The target is the bacteriophage CI repressor protein from Campylobacter sp. FOBRC14.

Target sequence: MTKKEFDDTLKRLSLSRQEFCKITGLAYSTVSNWNDEKLPLPSWVDSWLVNYERSSSYDEIKRQILKIECPKNSIILSMADTNEHIIVEKKEPKVGDKVVVMNDAQMSVKEYPAKGEIIGVVVQILKK

Starting minibinder: QRLEDMTAAELIEELQKRNVAIIWEHDYAIVYDMETKRFTTVRGKYMLDILREIYVEVILENQ

A model of the two together, with the target as the first chain:
Amino acid sequence: MTKKEFDDTLKRLSLSRQEFCKITGLAYSTVSNWNDEKLPLPSWVDSWLVNYERSSSYDEIKRQILKIECPKNSIILSMADTNEHIIVEKKEPKVGDKVVVMNDAQMSVKEYPAKGEIIGVVVQILKK
Amino acid sequence: QRLEDMTAAELIEELQKRNVAIIWEHDYAIVYDMETKRFTTVRGKYMLDILREIYVEVILENQ
Repeated sequence: MTKKEFDDTLKRLSLSRQEFCKITGLAYSTVSNWNDEKLPLPSWVDSWLVNYERSSSYDEIKRQILKIECPKNSIILSMADTNEHIIVEKKEPKVGDKVVVMNDAQMSVKEYPAKGEIIGVVVQILKK
Repeated sequence: QRLEDMTAAELIEELQKRNVAIIWEHDYAIVYDMETKRFTTVRGKYMLDILREIYVEVILENQ
């Protein structure tokens, strides 16, 4: 990981060098002195930032879920690579309903009628 | 009914009675049980296996 990549990654994660130092226990001068020519970044920094990003995303998901008021007899689903939380009810779908289907170990949202095992009807969509 | 015989739709039908949230990642799910207010993590490759584990954690072990 280059110094530029490190600084760009911190900015993308909204993480200051000061915060990075606080969490990792490194002195600020240690991090400031890293350079690609004579004092390159330690090899662990890249994987540490990857893991930090995953942990931050996990905490954000928890905060989002805690704010949702889910109706009785409903379930909240959120699938990988979507920007939505969906509220799903088990009920008989009608043509034009959005339904969650299971096909080959994957869930997806489709318009009824749809092929696959119908898990339930989408009754509400919330942005993450 | 035996756990291994339950379909994904049947598992979801039971889970919706408790108002759970399931957040799927590629190799795990984050589960929030709104009744107990607990977060847990379930690992697995296949969604049906994850759903079975969620059913055990939320329904069978918290009754």

All structures and binding effects here are computed predictions rather than laboratory measurements.

Round 1 tries Ala9Met + Val20Trp in the binder. Ala9, in helix 1, lies against target Glu117 and Ile119, while Val20, in strand 1, touches target Ile75 and pairs its backbone with Ile76. Binding drops sharply, per the model. No reliable bound structure emerges. Both replacements are bulkier, so crowding is plausible, but neither can be blamed individually.

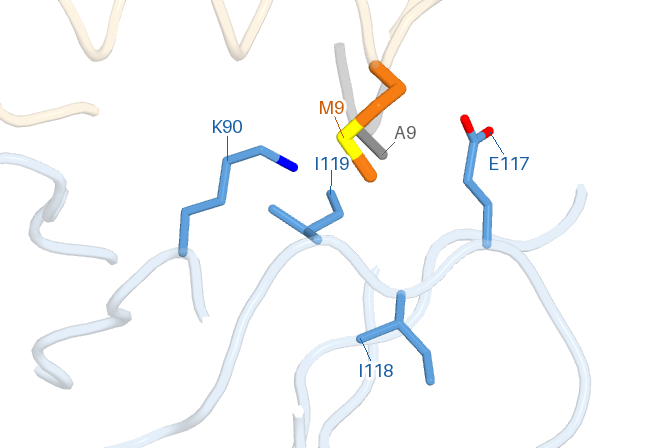
Ala9Met by target Lys90, Glu117, Ile118 and Ile119, with the old side chain gray, the new one orange and target residues blue. Each close-up shows one of several predicted models, with close polar atoms joined by dashes; the text goes by what most predictions agree on, which may be fewer bonds.

Round 2 is Gln16Asn + Ala21Met. Gln16, in helix 1, hydrogen-bonds to the target backbone at Asn73 and Lys90, and Ala21, in strand 1, meets target Ile65 and Ile76. This variant is expected to lose affinity. Its placement is again uncertain. Asparagine may fall short of those backbone partners, or methionine may not fit where alanine does.

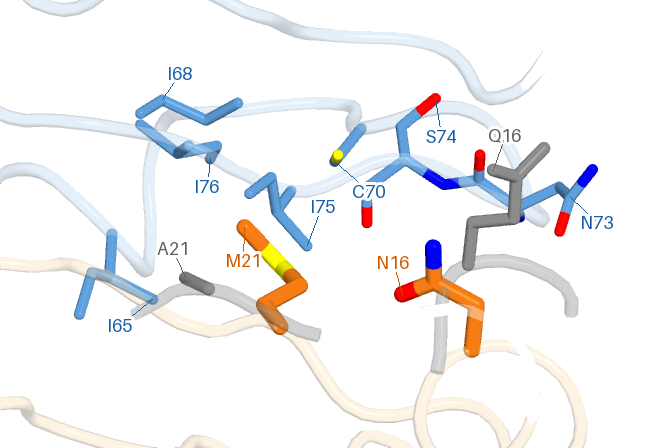
Gln16Asn + Ala21Met with target Ile65, Asn73, Ser74 and Ile76.

Round 3 combines Glu13Asn + Asn19Lys + Ile23Phe + Tyr32Trp. Helix residue Glu13 touches target Lys90, and loop residue Asn19 hydrogen-bonds to the backbone of target Pro71 and Ser74. On the strands, Ile23 contacts target Ile61, Ile65 and Ser78, and Tyr32 meets target Ile65 and Leu66. The set probably leaves the binder holding less tightly, as modelled. Lys19 only grazes the target, and Phe23 trades target Ile65 for Lys128, while the other two keep their partners. Losing the loop's hydrogen bonds or the Ile65 contact could contribute.

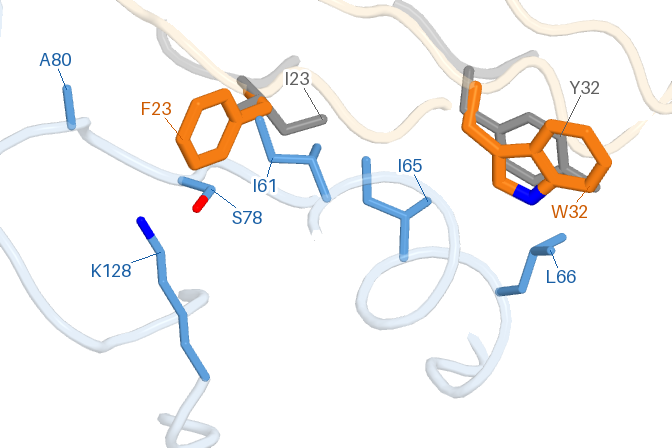
Ile23Phe + Tyr32Trp with target Ile61, Ile65, Leu66, Ser78 and Lys128.

Round 4 brings Ile12Val + Ala21Gln + Ile30Tyr + Tyr46Ile. Ile12, in helix 1, rests on target Ile75 and Ile119, and Ala21 on target Ile65 and Ile76. Ile30, in strand 2, meets target Tyr58 and Ile61, and loop residue Tyr46 touches target Ala105. Placed in the incumbent, still the starting design, these changes shift predicted binding unfavorably. There is no dependable complex to inspect. As in round 2, Ala21 grows, which hints at limited room without proving it.

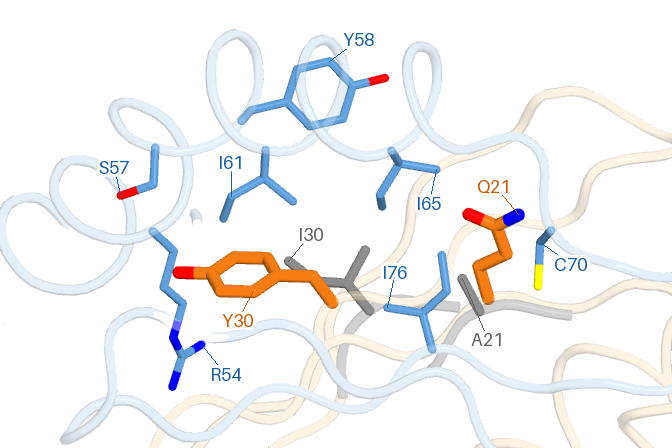
Ile30Tyr + Ala21Gln with target Tyr58, Ile61, Ile65 and Ile76.

Round 5, Ile12Ala, trims the side chain touching target Ile75 and Ile119. The prediction is roughly affinity-neutral, and the incumbent stays. Ala12 keeps only the Ile119 contact, while binder Gln16 picks up target Glu89. A full-sized isoleucine seems dispensable here.

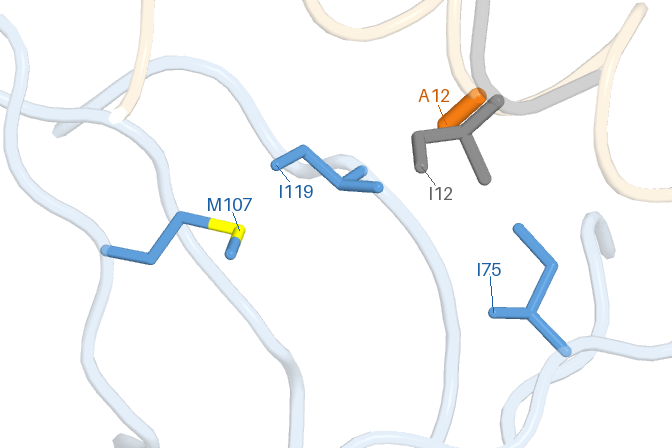
Ile12Ala with target Ile75, Met107 and Ile119.

Round 6 tries Tyr46Thr, in the loop against target Ala105. Binding rises, per the model, and this becomes the incumbent. Thr46 still touches Ala105, but binder Glu25 and Tyr28 now hydrogen-bond to target Tyr58, while some packing on target Ser78 and Ile61 disappears. The benefit may be indirect, with the smaller residue letting the binder settle differently.

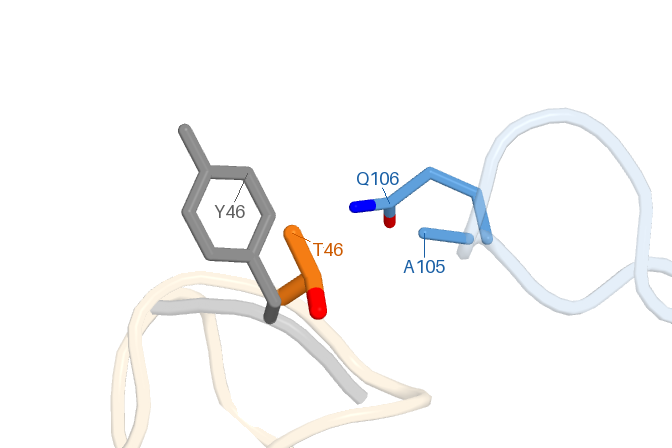
Tyr46Thr with target Ala105 and Gln106.

Round 7 is Leu15Glu, at a helix 1 position that only brushes target Ile75. The variant is expected to lose a great deal of affinity. Glu15 finds no lasting partner, binder Asn19 loses its hydrogen bonds to the target backbone, and binder Ala9 leaves target Ile119. Leucine may support the binder's own hydrophobic core, where a charge would disturb how the helix sits.

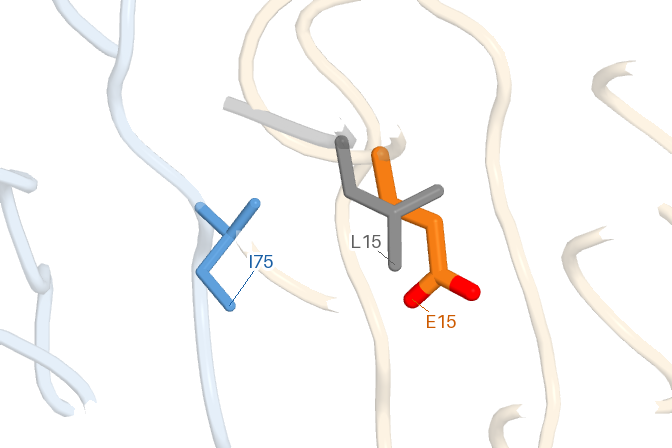
Leu15Glu with target Ile75.

Round 8 pairs Asn19Lys + Ile23Leu. Asn19 bonds to the backbone of target Pro71 and Ser74, and Ile23 lies on target Ile61 and Ile65. The model suggests the pair leaves the binder less tightly bound. Lys19 rests against target Lys72 without those bonds, Leu23 exchanges target Ile65 for Ser78, and the hydrogen bonds to target Tyr58 vanish. Lys19 also features in round 3, making it a suspect, though it is never tested alone.

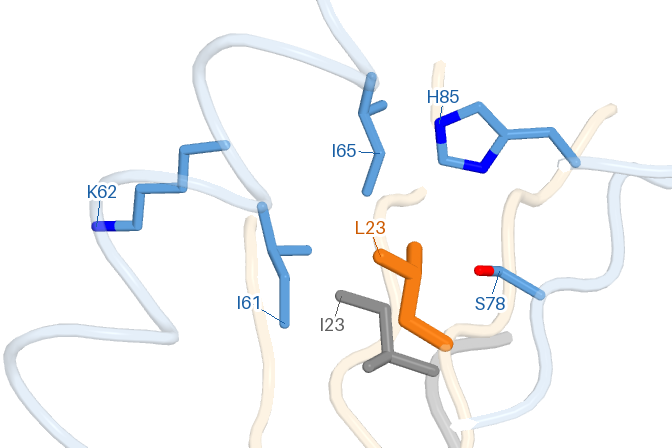
Ile23Leu with target Ile61, Ile65 and Ser78.

Round 9 replaces the same two residues, with the same starting contacts, by Asn19Arg + Ile23Asn. In the incumbent, these shift computed binding favorably, and both carry forward alongside Thr46. Arg19 skims target Cys70 and Lys72, and Asn23 keeps target Ile61. Binder Trp24, Ile30 and Phe39 gain packing on target Ser78, Ile61 and Tyr58, respectively, so the sheet may seat better. Yet the hydrogen bonds lost in round 8 are lost here too, so their absence alone cannot explain that result.

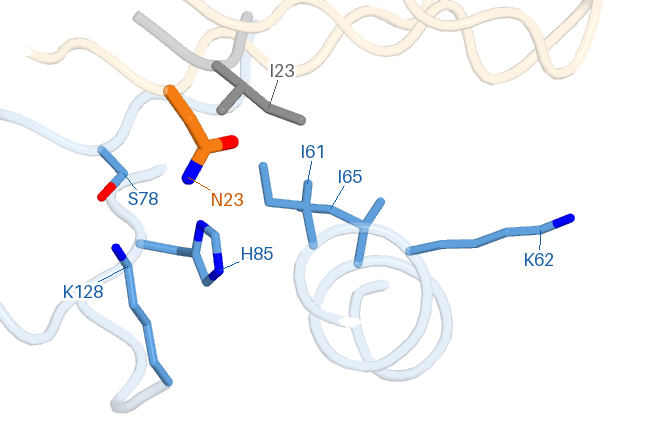
Ile23Asn with target Ile61, Ile65 and Ser78.

Round 10, Phe39Trp, enlarges a strand 3 ring lying on target Tyr58, Ile61 and Lys62. The prediction is affinity-reducing. Trp39 sits further along the target helix, on Lys62, Ile65 and Leu66. Binder Ile30 loses target Ile61, and binder His26 loses a hydrogen bond to target Asp81, suggesting that the larger ring displaces the sheet.

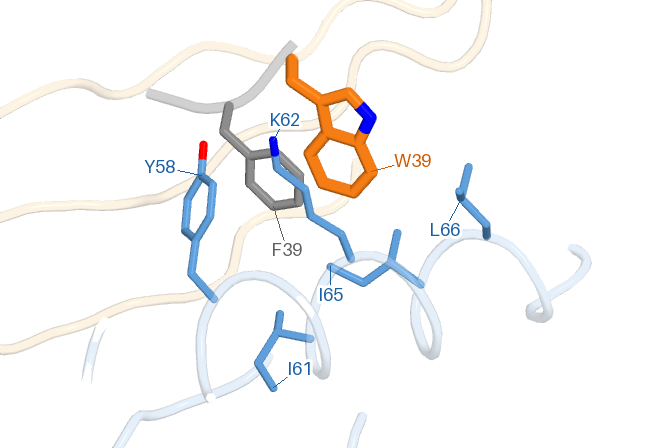
Phe39Trp with target Tyr58, Ile61, Lys62, Ile65 and Leu66.

Round 11 tries Trp24Gln + Leu48Val. Trp24, in strand 1, pairs its backbone with target Ser78 and Ala80 and touches Ser78, Met79 and Met107. Leu48, in helix 2, meets target Met102 and Ala105. Modelled binding holds about steady, and neither change is kept. Gln24 retains target Ser78 and Met79 and hydrogen-bonds to the Ala80 backbone, perhaps offsetting the missing ring. Val48 keeps its packing but loses a backbone bond to target Ala105.

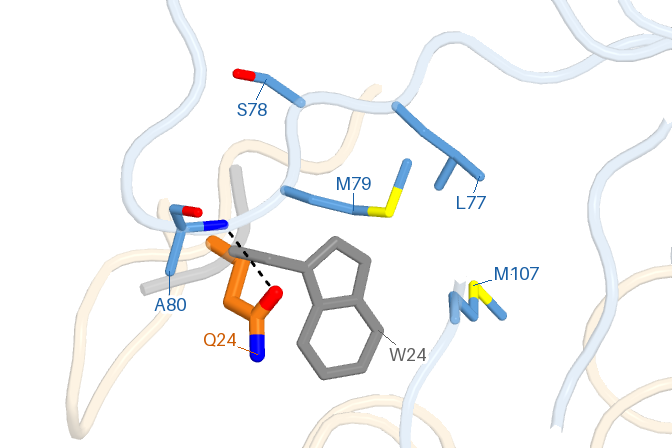
Trp24Gln with target Ser78, Met79, Ala80 and Met107.

Round 12 makes Trp24Lys alone, again removing the ring beside target Met79 and Met107. This variant is predicted to lose affinity. Lys24 preserves the backbone pairing and the Met79 contact but misses Met107, and binder Ala8 and His26 lose hydrogen bonds to the target. Since the glutamine variant manages without Met107, the cost may lie in putting a charge near nonpolar residues.

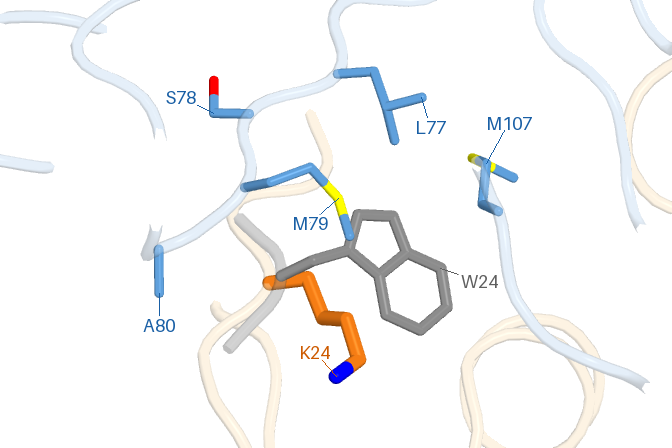
Trp24Lys with target Ser78, Met79, Ala80 and Met107.

Round 13 is Arg18Ser, at a helix 1 residue in faint contact with target Ser74. As modelled, it leaves the binder holding about as tightly, and Arg18 stays. Ser18 has no persistent target contact and the other contacts are unchanged, consistent with a peripheral position.

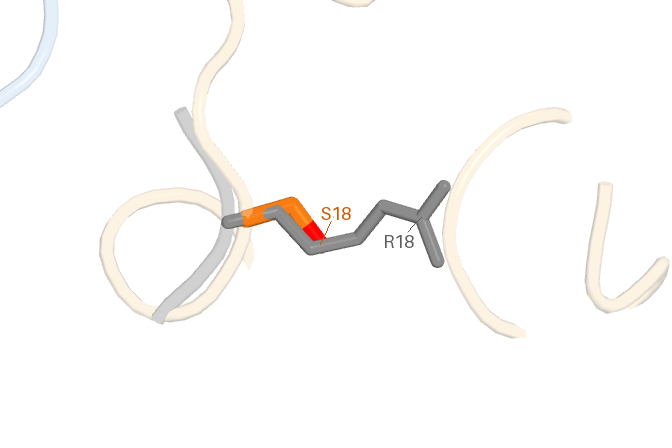
Arg18Ser, with no target residue near enough to draw.

Round 14, Thr46His, returns to the loop touching target Ala105. Placed in the incumbent, it leaves predicted binding about where it was, so threonine remains. His46 makes the same contact. The position apparently accepts a small ring, and the contacts don't explain why tyrosine fares worse.

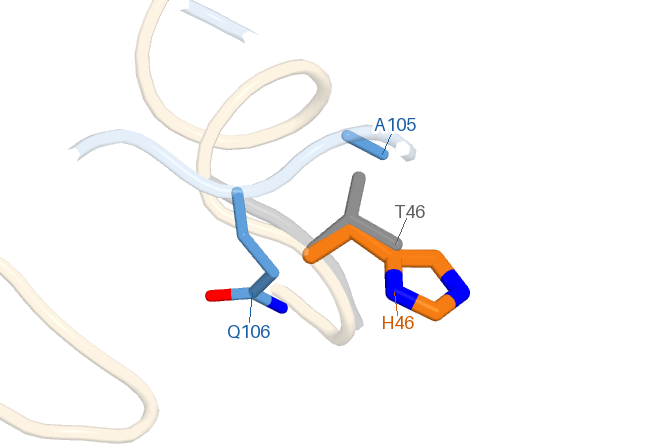
Thr46His with target Ala105 and Gln106.

Round 15 combines Ala9Ser + Glu13Asp + Asn23Thr + Trp24Lys. Ala9 touches target Glu117 and Ile119, Glu13 forms a salt bridge with target Lys90, Asn23 meets target Ile61, and Trp24 lies on target Met79 and Met107. The set is computed to be affinity-reducing. Ser9 gains a hydrogen bond to target Lys90 but loses Ile119, Asp13 keeps the salt bridge, and Thr23 adds target Ser78. Lys24 again misses target Met107 and, being unfavorable alone, plausibly accounts for some of the loss.

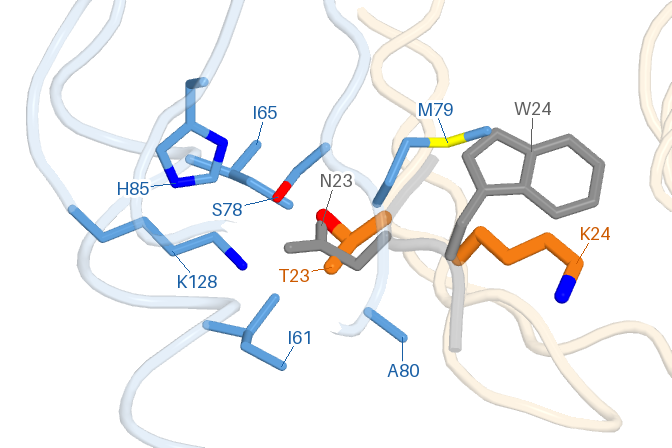
Trp24Lys + Asn23Thr with target Ile61, Ser78, Met79 and Ala80.

Round 16 tries Ile30Phe, where strand 2 meets target Tyr58 and Ile61. Binding falls steeply, per the model. Phe30 keeps both partners, but binder Phe39 loses target Ile61, Trp24 loses its packing on target Ser78, and His26 loses its bond to target Asp81. The rigid ring probably props the sheet away from the target, at its neighbors' expense.

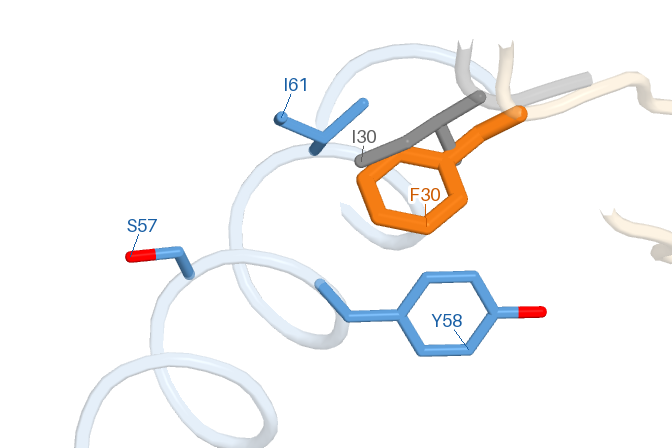
Ile30Phe with target Ser57, Tyr58 and Ile61.

Round 17 brings Ala9Ser + Gln16Ala + Trp24Lys + Arg43Pro. Ala9 and Trp24 start as in round 15. Gln16 lies along target Asn73, Ser74 and Ile75 and bonds to the target backbone at Val88, while Arg43, in strand 3, has no stable target partner. The variant is predicted to gain affinity and becomes the incumbent. Ser9 hydrogen-bonds to target Lys90, this time keeping Ile119, and Ala16 makes a backbone bond with target Ser74. Binder Asn23 gains a hydrogen bond to target Ser78, although binder Glu13 loses its salt bridge. Lys24 keeps the strand pairing, and Pro43 stays off the interface. A smaller residue at 16 may let the helix settle closer, but no single change can take the credit, especially as Ser9 and Lys24 also appear in round 15.

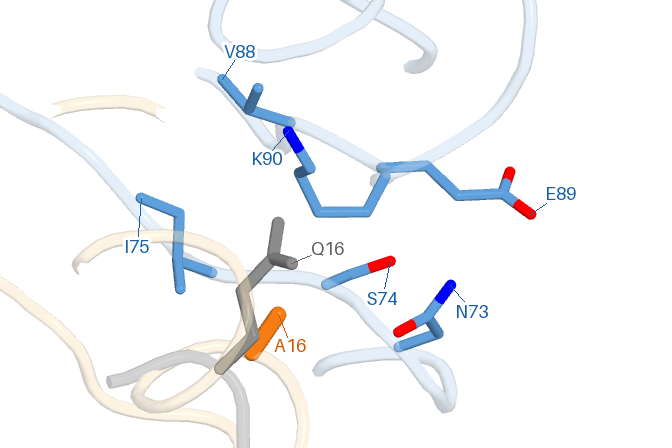
Gln16Ala with target Asn73, Ser74, Ile75, Val88 and Lys90.

The best design overall is that of round 17, predicted to bind far better than the start, with a confidently modelled interface. It carries Ala9Ser + Gln16Ala + Asn19Arg + Ile23Asn + Trp24Lys + Arg43Pro + Tyr46Thr.

Final sequence: QRLEDMTASELIEELAKRRVAINKEHDYAIVYDMETKRFTTVPGKTMLDILREIYVEVILENQ

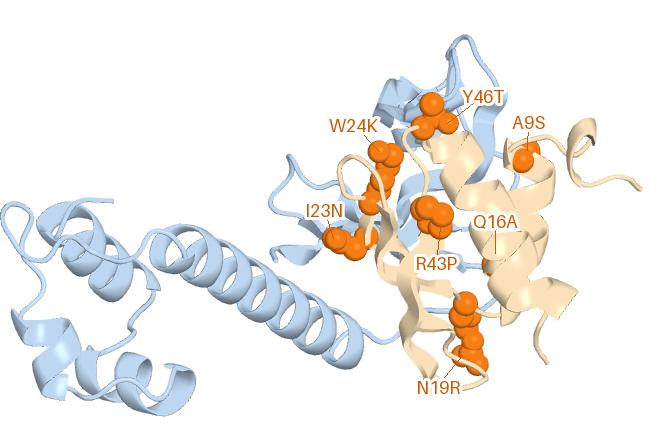
The final complex, with the target pale blue, the binder pale orange and side chains that differ from the start as orange spheres.

For this target, the predictions favor a binder strand whose backbone at 20, 22 and 24 pairs with target Ile76, Ser78 and Ala80. Beside it, the target helix from Tyr58 to Leu66 suits a closely fitted, largely nonpolar face, supplied by binder Ala21, Ile30, Tyr32 and Phe39. In binder helix 1, the favored combination has small residues at 9 and 16, facing target Glu117 and Ser74, and keeps Leu15. Threonine or histidine suits binder position 46, and Arg19 with Asn23 is favored as a pair.

The clearest predicted liabilities are a negative charge at binder position 15 and extra bulk at 30 or 39. Large residues at 9, 20 and 21 are also suspect, though only tested in combinations. Lys24 is disfavored alone despite its place in the best design, so avoid copying it without its accompanying changes.